The binder covered a surface of the DNA-binding NtrC family response regulator from Pseudoxanthomonas that was formed by a helix near the start of the chain, the loop leading into it, and a loop and helix near the far end. The surface mixed acidic side chains with nonpolar ones, and the binder was a 94-residue minibinder.

Target sequence: MEKVRRVLFVEDEPDIAEVVADALSSEGFEVCVAANGRDALELLHTGIPFDSVITDVSMPDGVSGIDVAHEAARLNPAAKIIVASGHQLGHLPQLPERFEFIPKPYRLMGLLNAIS

Starting binder: MRRRRFRDPDLEELLEIARRYRDLFRRRYDRYERGRERVPNGGRTQRRLDRLIRRLRRARSPEERRRRFERFYRTALNVLPLFFDVEEEIRRLQ

All structures and outcomes here were computed, and binding was never measured. Each mutant carried swaps in the binder and was compared with the baseline, the best design up to that point.

## Mutant 1

Alanine went in place of Asn41, a loop residue that lay against target Asp22 and hydrogen-bonded to its backbone and to Ser26. It would seem from the prediction that the swap left affinity higher, and this mutant became the baseline. Ala41 only grazed target Val19 and Asp22, while binder Arg48 settled against Glu18. A smaller residue may have let the loop sit more comfortably.

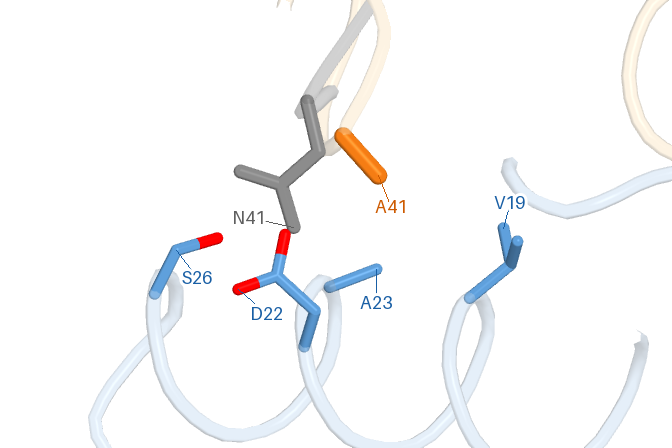
Alanine (orange) in place of Asn41 (gray), with target Val19, Asp22, Ala23 and Ser26 in blue. Here and below, any dashes link polar atoms that lie close in one sampled model; the discussion ignores those that don't recur across predictions.

## Mutant 2

Helix 3 received histidine in place of Thr75, which hydrogen-bonded to target Asp15, and glutamine in place of Leu82, which contacted target Val19, Val20 and Tyr106 and made a backbone hydrogen bond with Leu108. For predicted binding, the pair was very harmful. No reliable pose emerged. Burying a polar amide in a nonpolar patch could have been costly, though the histidine may have contributed.

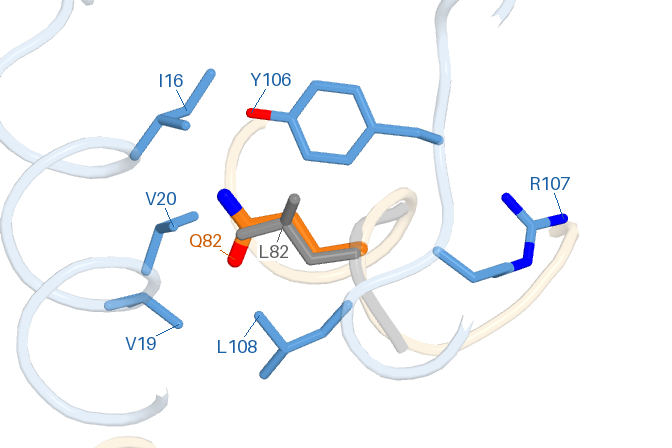
Glutamine in place of Leu82, overlaid on the baseline pose near target Val19, Val20, Tyr106 and Leu108.

## Mutant 3

Alanine went in place of Val79, which rested on target Asp15 and Val19 from helix 3. Given this swap, the model expected greatly diminished binding. Ala79 hardly reached Val19, and binder Arg38 lost its salt bridge to target Glu27. With nothing else changed to fill the space, the shorter side chain probably loosened the fit.

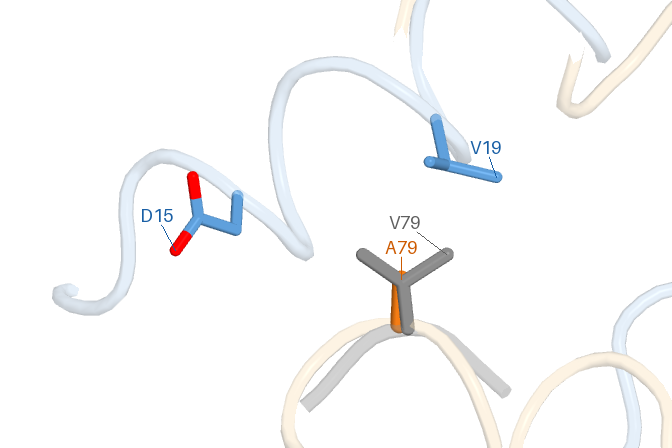
Alanine in place of Val79, with target Asp15 and Val19.

## Mutant 4

Methionine went in place of Pro40, a loop residue touching target Ala23, Met109 and Leu112. The swap appeared to leave predicted affinity much lower. Met40 found no lasting contact with the target. Proline restricts the backbone, and its ring may have held the loop in a shape that met this surface.

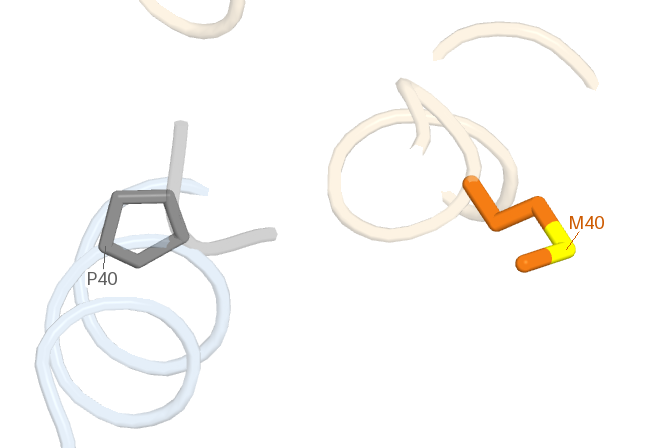
Methionine in place of Pro40, with the baseline overlaid on the new pose and no target residue near enough to draw.

## Mutant 5

Helix 3 received glycine in place of Pro81, whose backbone hydrogen-bonded to target Arg107, and valine in place of Phe83, which lay on target Val19 and Leu108. For modelled binding, the swaps were severely harmful. The binder could not be placed with confidence. A looser backbone, a smaller nonpolar side chain or both might have been responsible.

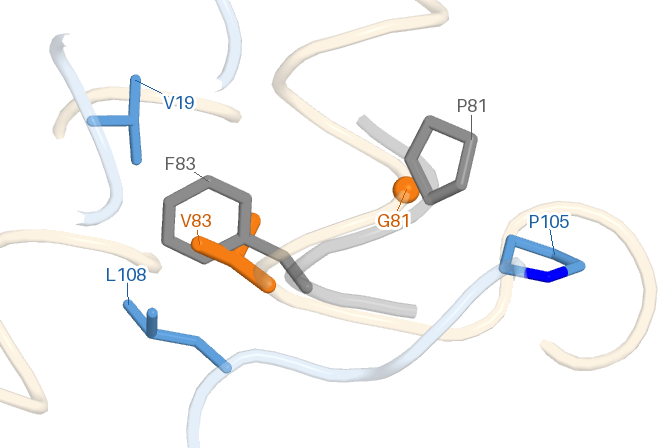
Glycine in place of Pro81 and valine in place of Phe83, with target Val19, Pro105 and Leu108.

## Mutant 6

Isoleucine went in place of Asn78 in helix 3, which touched target Glu13 and Ile16 and hydrogen-bonded to Glu13. Given the isoleucine, the model expected sharply diminished binding. Ile78 touched the same residues without the hydrogen bond, and binder Thr75 no longer leaned on target Asp15. The branched side chain apparently gave up a polar contact without reaching any new surface.

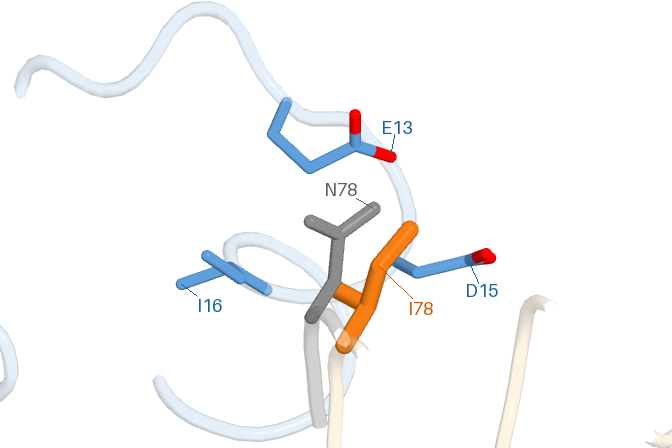
Isoleucine in place of Asn78, with target Glu13, Asp15 and Ile16.

## Mutant 7

This mutant had valine in place of Thr75, methionine in place of Leu82 and tyrosine in place of Phe84. Thr75 had bonded to target Asp15, Leu82 had sat on the patch around Val19, and Phe84, in a loop, had brushed Arg107. It would seem the swaps left predicted affinity lower. Val75 could not hydrogen-bond to Asp15, Met82 traded target Val20 for Ile16, and Tyr84 still only brushed Arg107. Binder Pro40 also came away from target Met109 and Leu112. No single swap could be blamed.

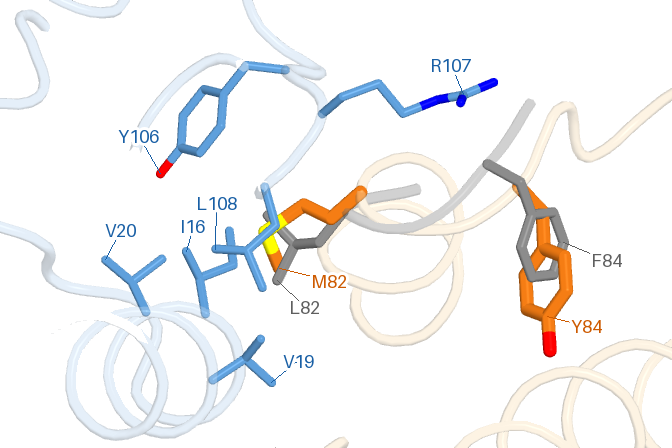
Methionine in place of Leu82 and tyrosine in place of Phe84, with target Ile16, Val19, Tyr106 and Arg107.

## Mutant 8

Histidine went in place of Pro81, whose contact was a backbone hydrogen bond to target Arg107. For predicted binding, the swap was beneficial, and it was carried into the baseline. His81 kept that bond and added contact with target Pro105. Elsewhere, binder Thr45 reached target Val19, and Thr75 lost its hydrogen bond to Asp15. The gain plausibly came from laying the histidine ring against the target's loop.

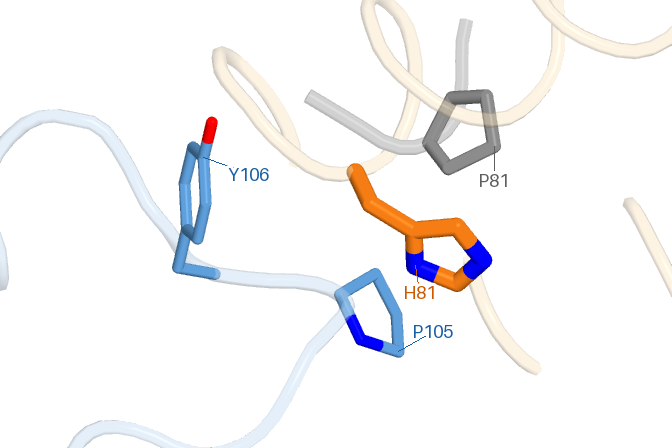
Histidine in place of Pro81, with target Pro105 and Tyr106.

## Mutant 9

Alanine went in place of Pro40, by then touching target Ala23, Glu27 and Leu108, and asparagine in place of Leu82, which contacted target Val20, Tyr106 and Leu108. Given both swaps, the model expected much weaker binding. It settled on no convincing pose. The mutant repeated two earlier suspects, loss of the proline and an amide facing nonpolar surface, and either could have sufficed.

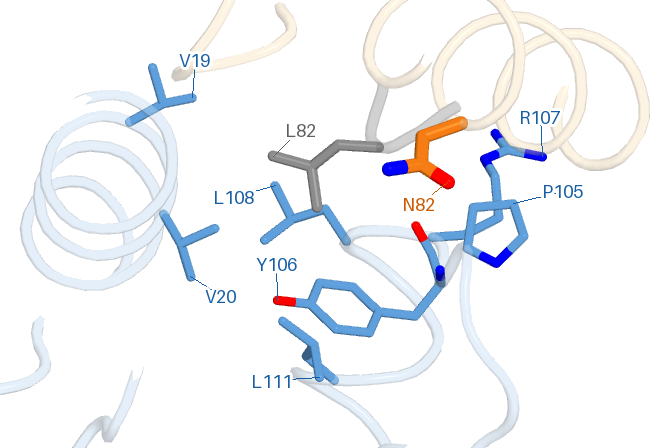
Asparagine in place of Leu82, overlaid on the baseline pose near target Val20, Tyr106 and Leu108.

## Mutant 10

Asparagine went in place of Phe84, the loop residue that just skimmed target Arg107. The swap seemed to leave computed affinity far lower. No dependable pose was found. So faint a contact did not explain the result, and the ring may instead have supported the binder's own fold.

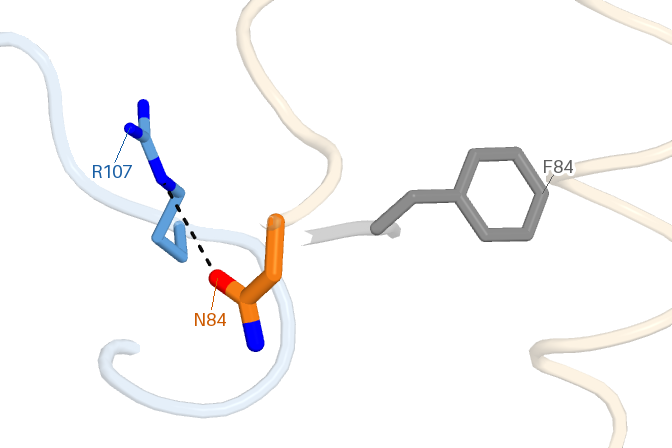
Asparagine in place of Phe84, with target Arg107.

## Mutant 11

Glycine went in place of Ala41, which lay on target Asp22, and phenylalanine in place of Asn78, which by then touched only target Ile16. For modelled binding, the pair was beneficial, and both swaps joined the baseline. Gly41 lightly touched target Ser26, while Phe78 spread across Ile16, Val20 and Tyr106. The ring reached nonpolar surface that isoleucine had missed, a likely source of the gain, though the glycine's share was not separated.

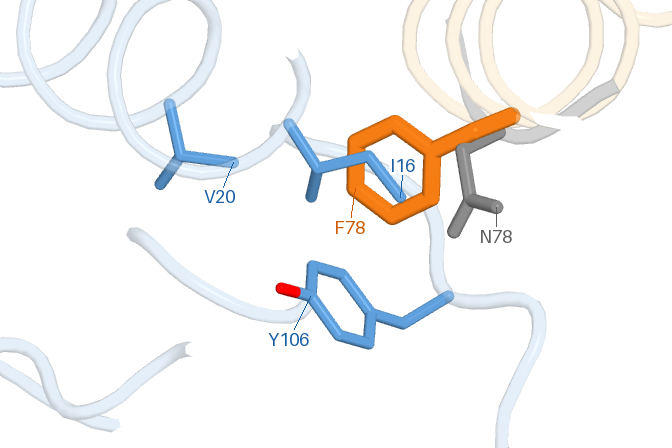
Phenylalanine in place of Asn78, with target Ile16, Val20 and Tyr106.

## Mutant 12

Valine went in place of Thr75, which rested on target Asp15, and tyrosine in place of Leu82, which contacted target Tyr106 and Leu108. Given these swaps, the model expected greatly diminished binding. Yet Val75 stayed on Asp15, and Tyr82 extended to target Val19, Val20, Ala23 and Arg107 while keeping the backbone bond to Leu108. The contacts did not account for the drop. A buried hydroxyl at 82 or a nonpolar group beside Asp15 might have been the cost.

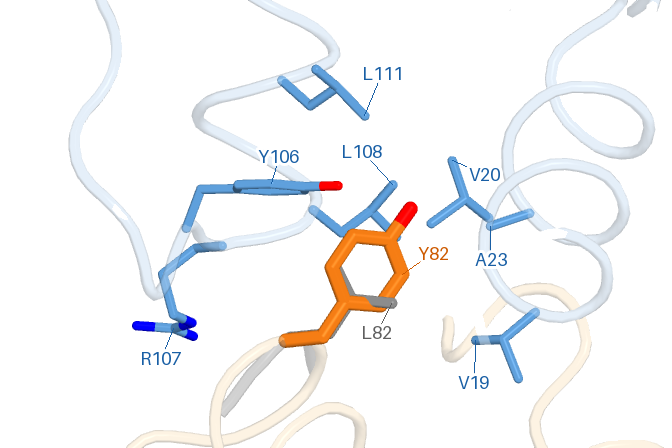
Tyrosine in place of Leu82, with target Val19, Val20, Ala23, Tyr106, Arg107 and Leu108.

## Mutant 13

Serine went in place of Arg2, a loop residue with no persistent target contact. It would seem the swap left predicted affinity about where it was, and it was not kept. Ser2 also stayed clear of the target, so the position probably mattered little to the interface.

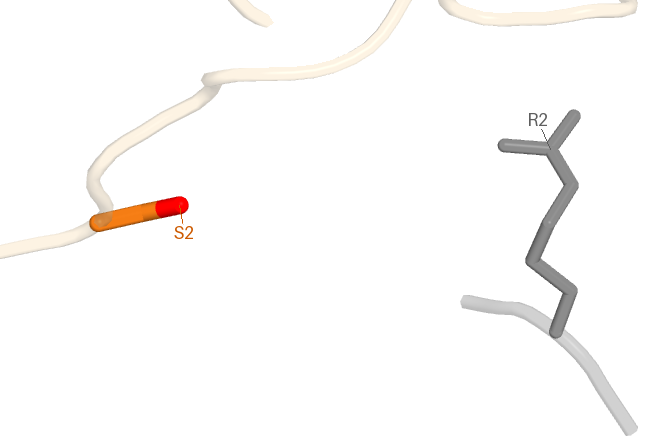
Serine in place of Arg2, with the baseline overlaid on the new pose and no target residue near enough to draw.

## Mutant 14

Helix 3 received alanine in place of Val79, phenylalanine in place of Leu82 and tyrosine in place of Phe83. On the target, Val79 had touched Val19, Leu82 had touched Tyr106 and Leu108, and Phe83 had touched Val19 and Leu108. For predicted binding, the combination was beneficial, and it became the baseline.

Phe82 covered target Val19, Val20, Ala23, Tyr106, Arg107 and Leu108, keeping the backbone bond to Leu108. Ala79 barely met Val19, and Tyr83 held only Leu108. Binder Phe78 and Thr45 moved onto Val19, and the Gly41 backbone bonded to target Ser26. Alanine at 79 had fared badly alone, but here larger neighbors may have filled the space it left. The swaps could only be credited together.

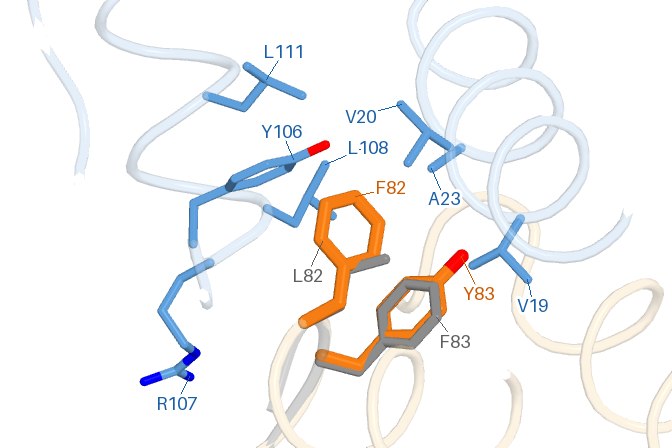
Phenylalanine in place of Leu82 and tyrosine in place of Phe83, with target Val19, Val20, Ala23, Tyr106 and Leu108.

## Mutant 15

This mutant had lysine in place of Arg38, glutamate in place of Pro40 and methionine in place of Arg74. Loop residue Arg38 had bonded to target Ser26 and Glu27, Pro40 had rested on Ala23, Glu27 and Leu108, and Arg74 in helix 3 had formed a salt bridge with Glu13. Given all three swaps, the model expected far poorer binding. Lys38 and Glu40 made no stable contact, and Met74 only grazed target Ile16. Lost salt bridges, the missing proline and a new acid near Glu27 could each have contributed.

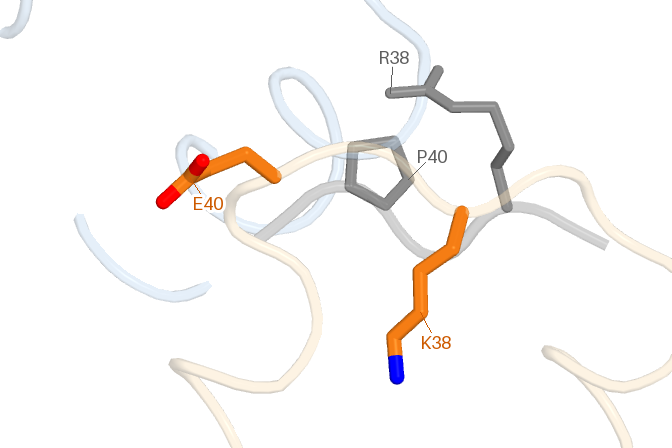
Glutamate in place of Pro40 and lysine in place of Arg38, with the baseline overlaid on the new pose and no target residue near enough to draw.

## Mutant 16

Histidine went in place of both Pro40 and Arg74, and leucine in place of Thr75. The old residues had touched target Ala23, Glu27 and Leu108 (Pro40), Glu13 (Arg74) and Asp15 (Thr75). The swaps appeared to leave predicted affinity much lower. His40 hydrogen-bonded to Glu27 but left Ala23 and Leu108, and His74 lost hold of the target. Leu75 stayed on Asp15, but binder Arg48 lost its salt bridge there. The new bond apparently could not offset these losses.

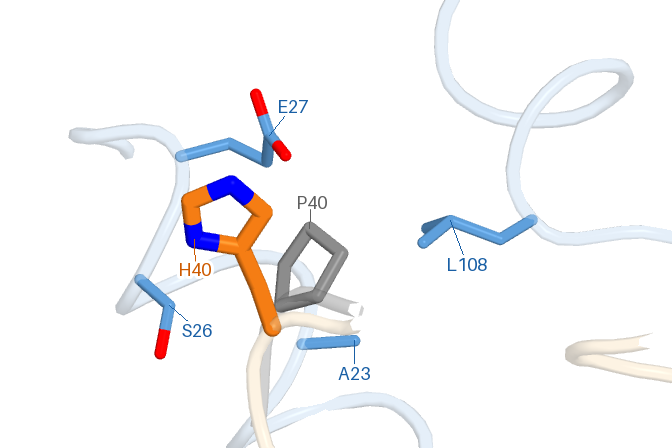
Histidine in place of Pro40, with target Ala23, Ser26, Glu27 and Leu108.

## Mutant 17

Leucine went in place of Tyr83, which lay on target Leu108. For predicted binding, the swap was essentially inconsequential, and the baseline stood. Leu83 scarcely touched Leu108, suggesting that a ring at 83 was dispensable in this setting.

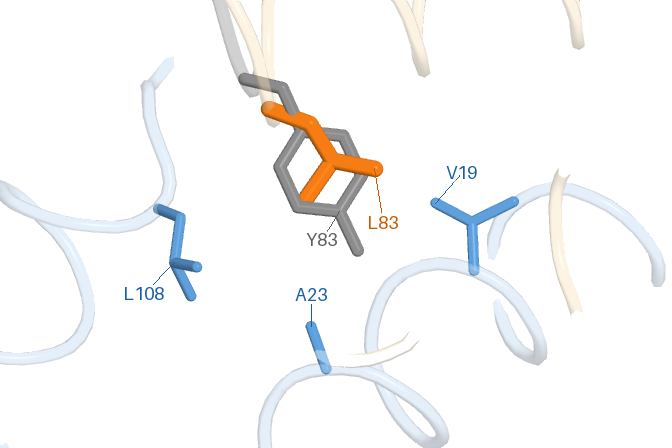
Leucine in place of Tyr83, with target Val19, Ala23 and Leu108.

## Mutant 18

Aspartate went in place of Phe78, which covered target Ile16, Val19, Val20 and Tyr106. Given the aspartate, the model expected drastically diminished binding. No trustworthy pose remained. The swap removed the ring and put a negative charge against nonpolar surface near target Glu13 and Asp15, and both changes were probably unfavorable.

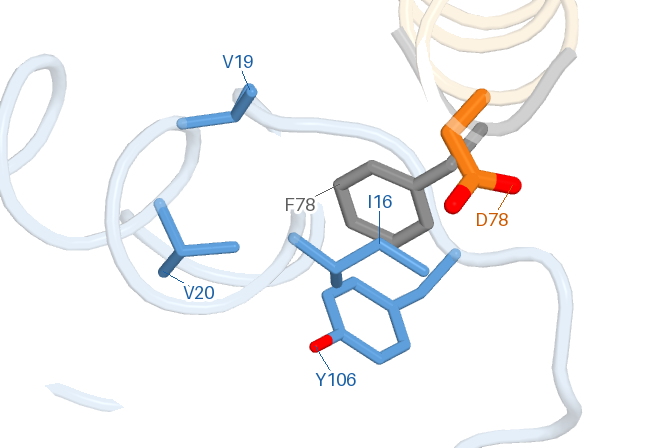
Aspartate in place of Phe78, overlaid on the baseline pose near target Ile16, Val19, Val20 and Tyr106.

## Mutant 19

Glutamine went in place of Arg48 in helix 2, which touched target Glu18 and formed a salt bridge with Asp15. It would seem the swap left modelled affinity roughly unchanged, and it was not adopted. Gln48 hydrogen-bonded to the Asp15 backbone and stayed on Glu18, while binder Arg51 gained a salt bridge to Glu18. These contacts may have made up for the lost one.

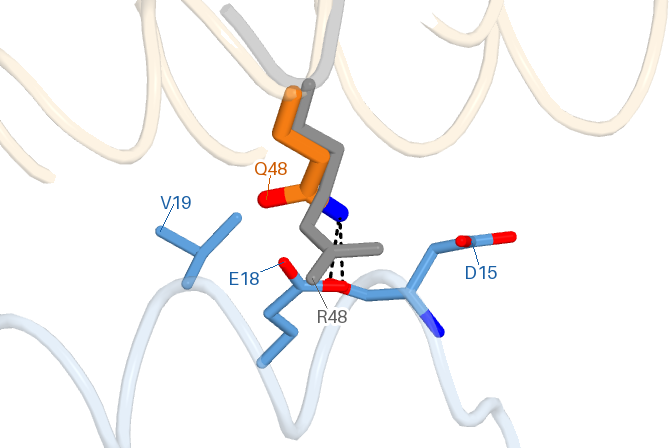
Glutamine in place of Arg48, with target Asp15, Glu18 and Val19.

## The final design

Mutant 14 was the best overall, with a confidently modelled interface and predicted binding far better than the start. It differed from the starting binder by Gly41, Phe78, Ala79, His81, Phe82 and Tyr83.

Final binder: MRRRRFRDPDLEELLEIARRYRDLFRRRYDRYERGRERVPGGGRTQRRLDRLIRRLRRARSPEERRRRFERFYRTALFALHFYFDVEEEIRRLQ

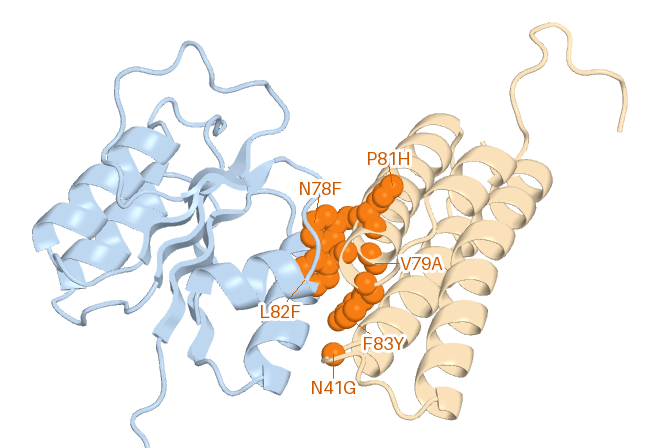
The final complex, with the target in pale blue, the binder in pale orange and the changed side chains as orange spheres.

## What the target wanted

The predictions favored large nonpolar side chains over target Ile16, Val19, Val20, Ala23, Tyr106 and Leu108. Phenylalanines at binder positions 78 and 82 filled that role, with the backbone at 82 bonded to Leu108, although each arrived alongside other swaps. Histidine suited position 81, against target Pro105, and position 83 accepted tyrosine or leucine. In the binder's loop, the model favored proline at 40 and a small residue at 41.

Around this core, binder Arg38, Arg48, Arg71 and Arg74 paired with target Glu27, Asp15 and Glu13, though glutamine served about as well at 48.

The predictions argued against replacing Pro40, putting aspartate or isoleucine at 78 or asparagine at 84, and shrinking Val79 on its own. Every mutant with a polar group at 82 or a replacement for Thr75 also did worse, though those swaps were never tested singly.